User: Here is the target, 4a-hydroxytetrahydrobiopterin dehydratase: MFVRFIVLLLVSFNQGFAKTCKLSEAELSQALPHLEAAGWALTETGDAIERIFTFSDSNEAFGFMTRCALKAESINHHPKWSNVYNRVAVTLTTHDVGGLSNLDLNMAVFMVELAG

And the starting minibinder: SMREEQKKALEAMVRHAEDGELTREDMVENFSEPMSPESAERLIRNMKEVMREAGGKISEEKFARAMDSIMGDPAKDDPEIQEAYRKMYKVLRQ

Where do they meet?

Reply: The binder covers a helical target surface running from S58 to S74, including exposed hydrophobic F62 and L70, and reaches nearby W81, N83, V84 and Y85. All structures and binding effects here are computed estimates that would need testing by experiment.

User: Binder F31 has no steady target contact, and N46 rests against target R67. Would you expect F31L with N46R to help engagement?

Reply: No, it should hinder it greatly. No reliable pose emerges. Arginine may repel target R67, though F31L could also disturb the fold.

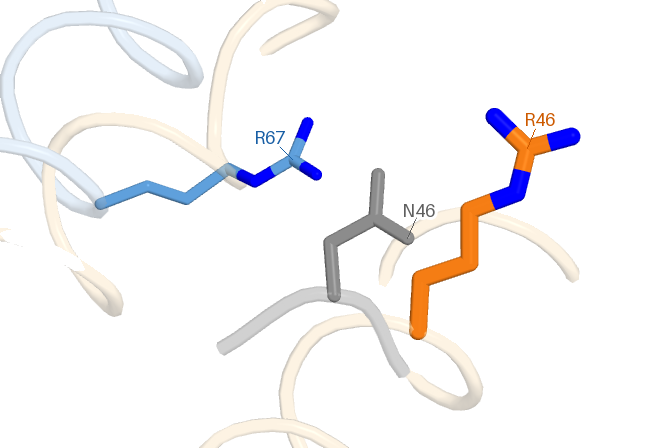
N46R beside target R67, overlaid on the earlier pose, with the old side chain gray, the new orange and target residues blue. In every panel, a dashed line is a polar contact in that particular model; some don't hold up in repeat predictions, and the text doesn't count them.

User: Binder M51 touches target L70, and S69 makes a backbone hydrogen bond with target W81. Up, down or flat: how do M51L and S69G affect binding?

Reply: Sharply down, as predicted, with no trustworthy pose. Glycine may loosen its helix, or leucine may fit poorly.

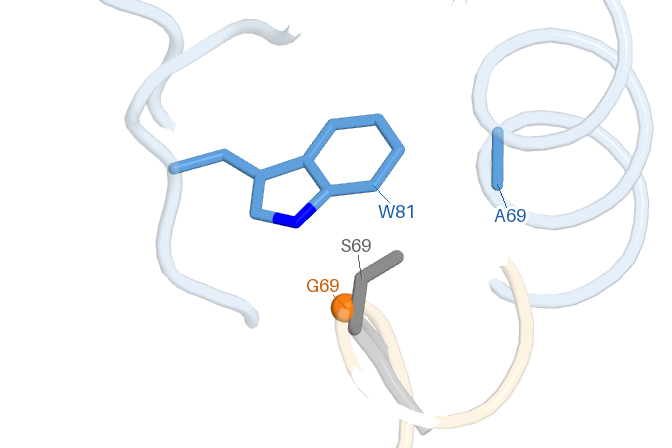
S69G with target A69 and W81.

User: Binder N46 meets target R67, while I70 contacts target F62, M65, T66, A69 and W81. With N46G and I70V, is the binder less sticky?

Reply: No, it is predicted to be stickier, making this the best design so far. G46 only grazes R67, V70 keeps F62 and M65, and binder V50 gains target K71 and F110. Smaller side chains may let the helices settle closer, though neither replacement is tested alone.

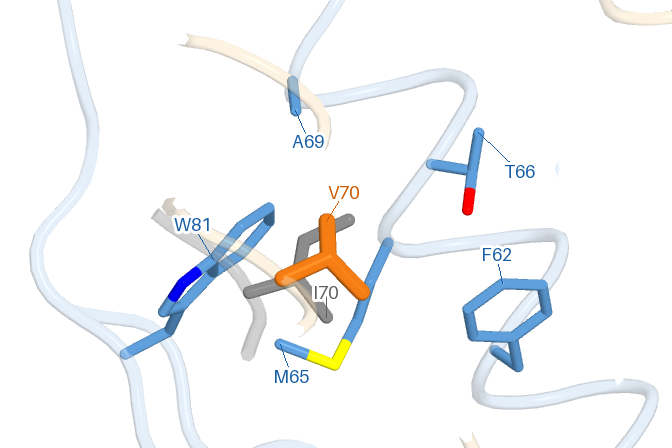
I70V with target F62, M65, T66, A69 and W81.

User: Binder R42 forms a salt bridge with target E60, and L43 touches target G63. Should R42E with L43N help that new design?

Reply: No, predicted engagement seems unaffected, so neither is kept. The bridge goes, but hydrogen bonds from N43 to target R67 and binder S39 to E60 may compensate.

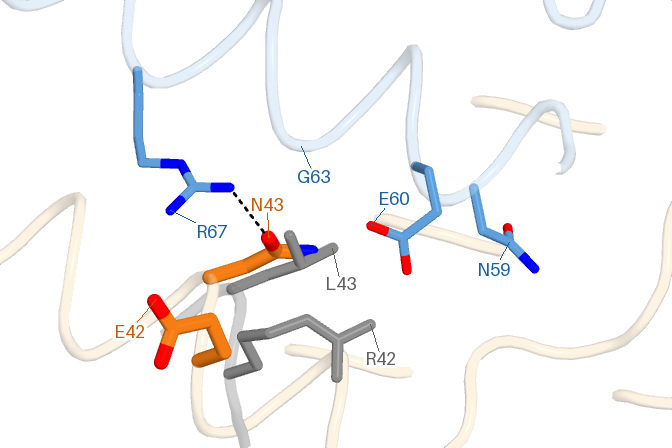
L43N and R42E with target N59, E60, G63 and R67.

User: Binder A9 touches target F62, V50 contacts target R67, L70, K71 and F110, and S69 brushes target A69 and W81. Up, down or flat for A9V, V50H and S69T?

Reply: Far down, in the prediction. V9 and T69 contact much as before. H50 hydrogen-bonds to the K71 backbone but loses R67 and F110, suggesting a poorer fit than valine.

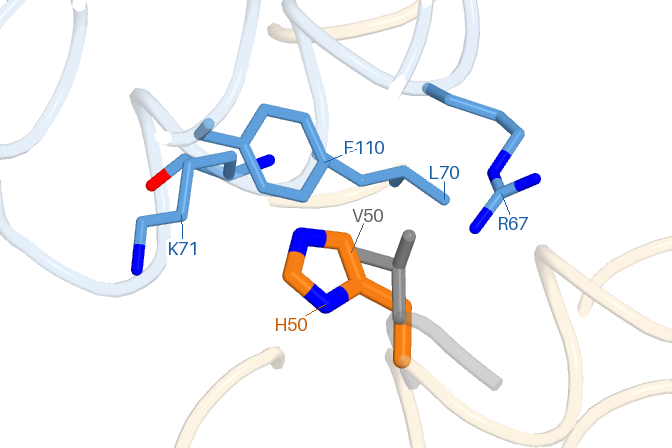
V50H with target R67, L70, K71 and F110.

User: Binder E4 has no stable contact, and L43 touches target G63. Do E4R and L43N reduce stickiness?

Reply: No, it is modelled as about equally sticky, and neither is kept. R4 makes no lasting contact and N43 only skims the target, so both positions seem peripheral.

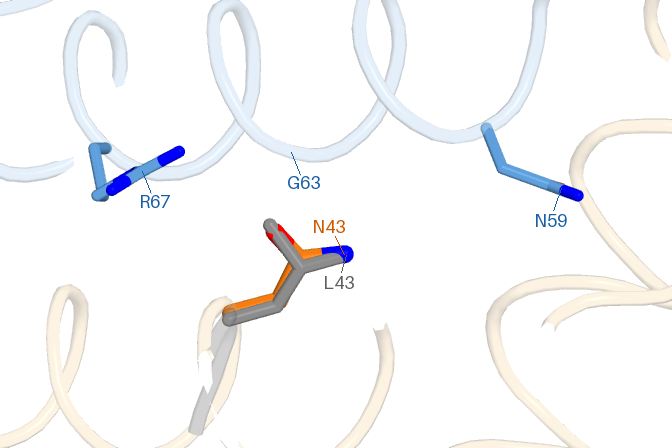
L43N with target N59, G63 and R67.

User: Binder E5 grazes target S58 and Y85, Q6 touches target F62 and hydrogen-bonds to N83, and L43 meets target G63. Would E5M, Q6K and L43N help?

Reply: Yes, they should, and this becomes the best design so far. M5 lies against Y85, K6 preserves glutamine's contacts, and N43 makes little contact. Since earlier L43N variants are flat, the gain probably comes from the other replacements, perhaps methionine covering the aromatic ring.

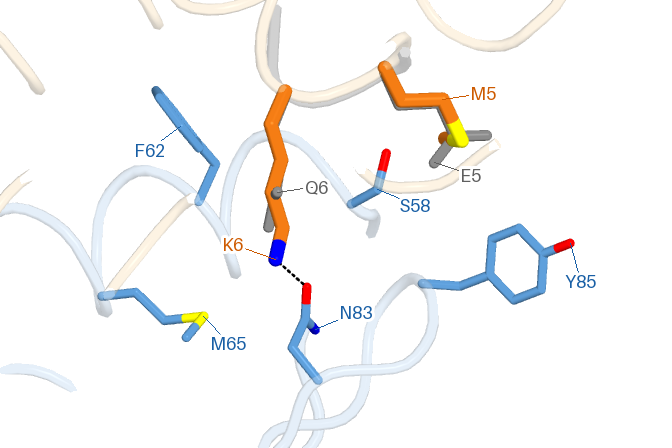
Q6K and E5M with target S58, F62, M65, N83 and Y85.

User: On that design, G46 grazes target R67 and K62 touches target E73. Up, down or flat for G46D with K62Y?

Reply: Predicted binding goes down. D46 forms a salt bridge with R67, but Y62 hardly reaches E73, and binder V50 loses target R67 and K71. Filling the space at 46 may displace neighboring packing.

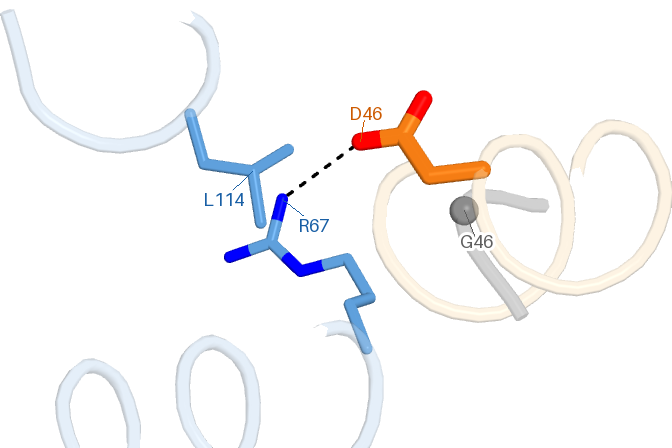
G46D with target R67 and L114.

User: Binder K6 contacts target F62 and N83, G46 grazes target R67, and K62 meets target E73. Do K6N, G46R and K62D make it less sticky?

Reply: Yes, far less by prediction, with no dependable pose. R46 and D62 could each face a like charge, and N6 may be too short.

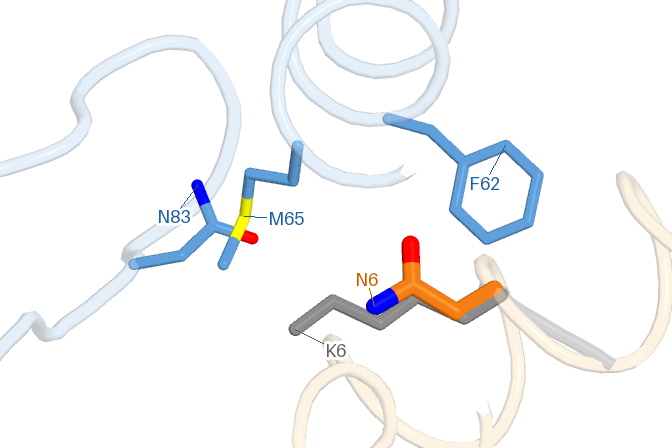
K6N overlaid on the earlier pose, with target F62, M65 and N83.

User: Binder E33 sits against the like-charged target D57 and makes a backbone hydrogen bond with target N59, while A54 brushes target S74. Would E33Y with A54G help?

Reply: No, modelled engagement is about the same, so neither stays. Y33 loses steady contact and G54 still brushes S74. Relieving repulsion may offset the lost bond.

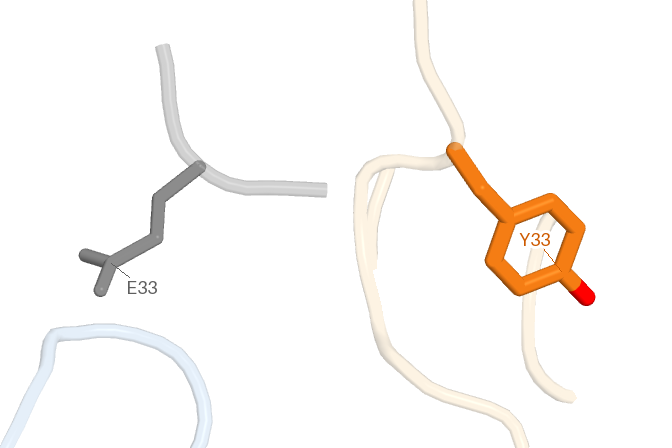
E33Y, with the old binder overlaid on the new pose and no target residue close enough to draw.

User: Binder A9 touches target F62, A66 touches target A69 and L70, and S69 bonds to target W81. Up, down or flat for A9K, A66F and S69A?

Reply: Steeply down, by prediction. K9 adds hydrogen bonds to target S58 and N59, and F66 and A69 retain the old contacts. However, binder I58 loses target S74 and binder F63 loses L70, so phenylalanine may wedge the surfaces apart.

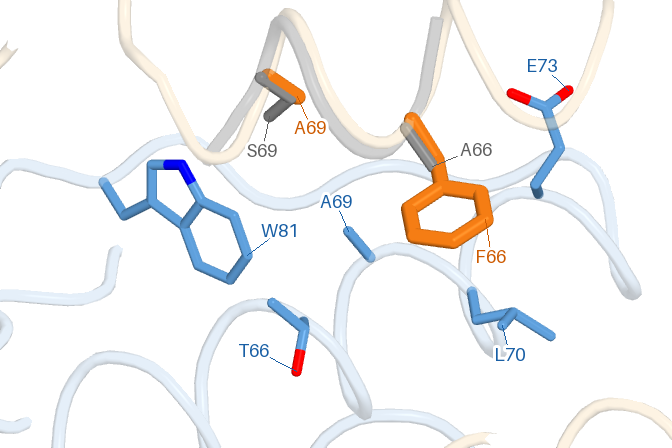
A66F and S69A with target T66, A69, L70, E73 and W81.

User: Binder P34 makes a backbone hydrogen bond with target N59, M35 lies against N59, and K62 meets target E73. Do P34S, M35H and K62Y reduce stickiness?

Reply: Yes, predicted stickiness falls. S34 and Y62 keep their contacts, but H35 only grazes the target. Lost methionine packing, a looser loop or the missing charge near E73 could be responsible.

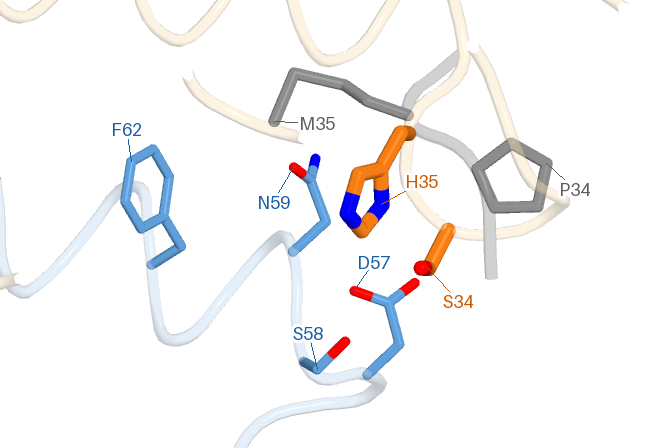
P34S and M35H with target D57, S58, N59 and F62.

User: Binder P34 bonds to target N59, and M67 touches target T66. Should P34A with M67Y help?

Reply: No, it should hinder engagement. A34 loses the bond. Y67 adds target F62, but binder V50, M51 and S69 lose contacts, perhaps because the ring shifts the helices.

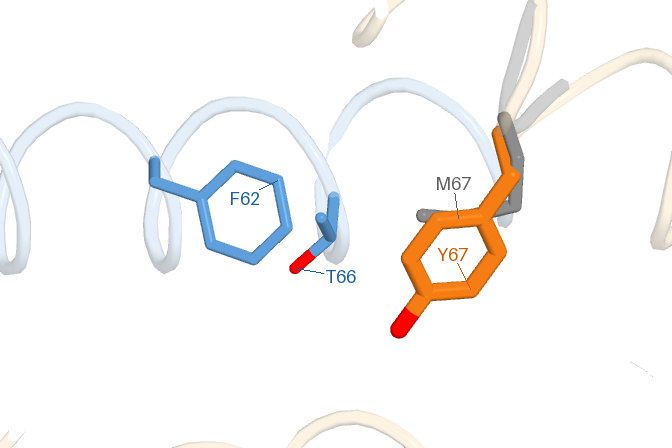
M67Y with target F62 and T66.

User: Binder M5 rests on target Y85, and V50 on target R67, L70, K71 and F110. Up, down or flat for M5F with V50K?

Reply: Down, computationally. F5 leaves Y85 for target S58 and N59. K50 loses R67 and K71, whose positive charges probably disfavor lysine.

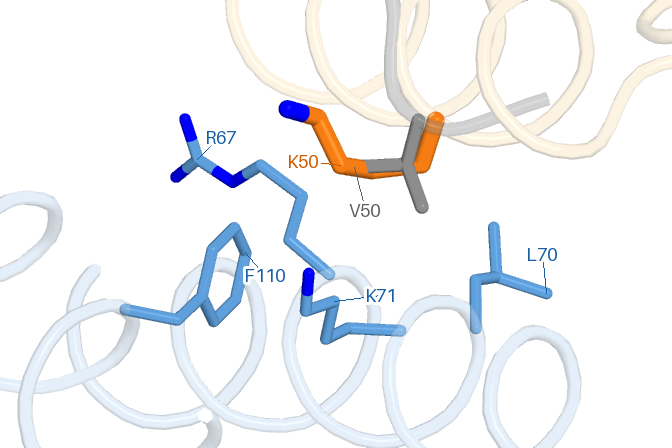
V50K with target R67, L70, K71 and F110.

User: Binder E33 contacts target D57 and N59, and A66 touches target A69 and L70. Is it less sticky with E33Q and A66Q?

Reply: Yes, less sticky in the model. Q33 keeps the N59 bond. Q66 hydrogen-bonds to target E73 and H78 but leaves L70, while binder R65 loses its E73 salt bridge and S69 its W81 bond. Glutamine may be too large here.

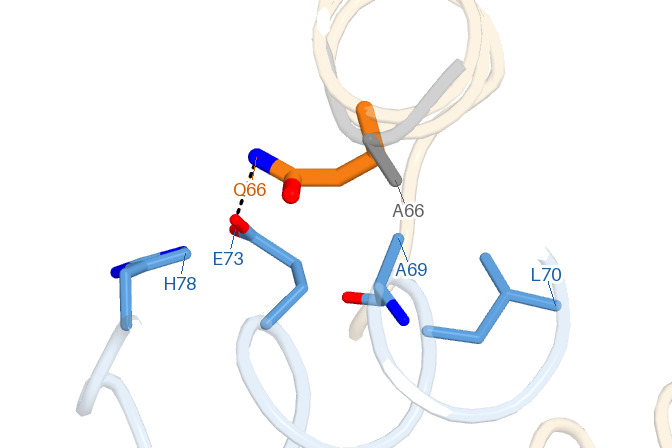
A66Q with target A69, L70, E73 and H78.

User: With those same original contacts, would E33D and A66V help?

Reply: No, they should weaken engagement. D33 loses steady contact. V66 adds target E73, yet the same R65 and S69 bonds disappear, suggesting even valine crowds this spot.

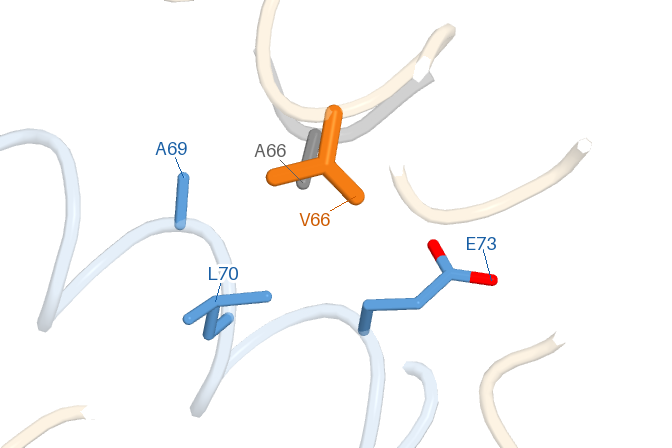
A66V with target A69, L70 and E73.

User: Binder A66 touches target A69 and L70, and M67 meets target T66. Up, down or flat for A66G with M67E?

Reply: The prediction is down. Both new residues make only glancing contact. Glycine probably leaves a gap, and glutamate's charge likely suits this largely nonpolar patch poorly.

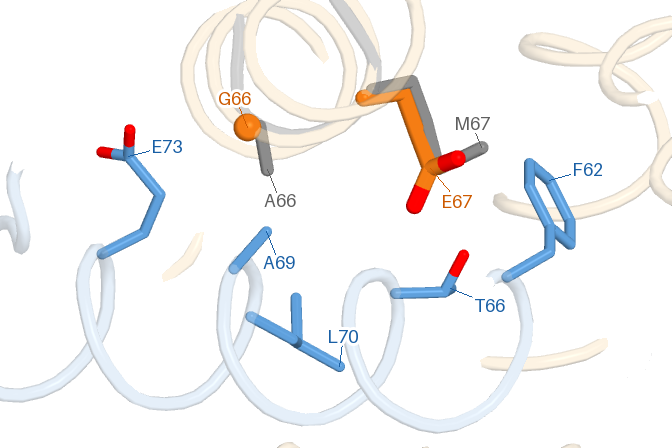
A66G and M67E with target F62, T66, A69, L70 and E73.

User: Which design is best overall?

Reply: The one carrying E5M, Q6K, L43N, N46G and I70V, predicted to bind far better than the start, with a confidently modelled interface: SMREMKKKALEAMVRHAEDGELTREDMVENFSEPMSPESAERNIRGMKEVMREAGGKISEEKFARAMDSVMGDPAKDDPEIQEAYRKMYKVLRQ

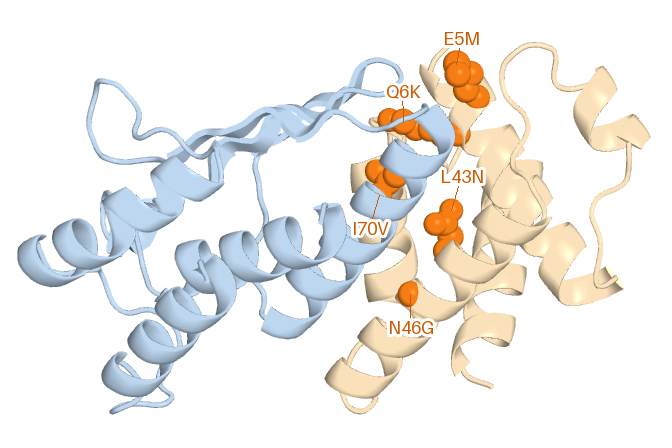
The final complex, target pale blue and binder pale orange, with changed side chains as orange spheres.

User: What does this target want from a binder?

Reply: The predictions favor hydrophobic cover for target F62, from binder A9, M13, V70 and M71, and for target L70, from binder M47, V50, M51, I58 and F63. They favor close fits: glycine at binder 46, alanine at 66, and valine at 50 and 70. At the edges, they favor methionine at binder 5 against target Y85, a long hydrogen-bonding residue at 6 for target N83, and positive residues at 62 and 65 near target E73.

They disfavor positive charge facing target R67 and K71, bulk at binder 46 or 66, and new polar bonds that cost existing packing. Because every variant combines replacements, these individual preferences remain inferences.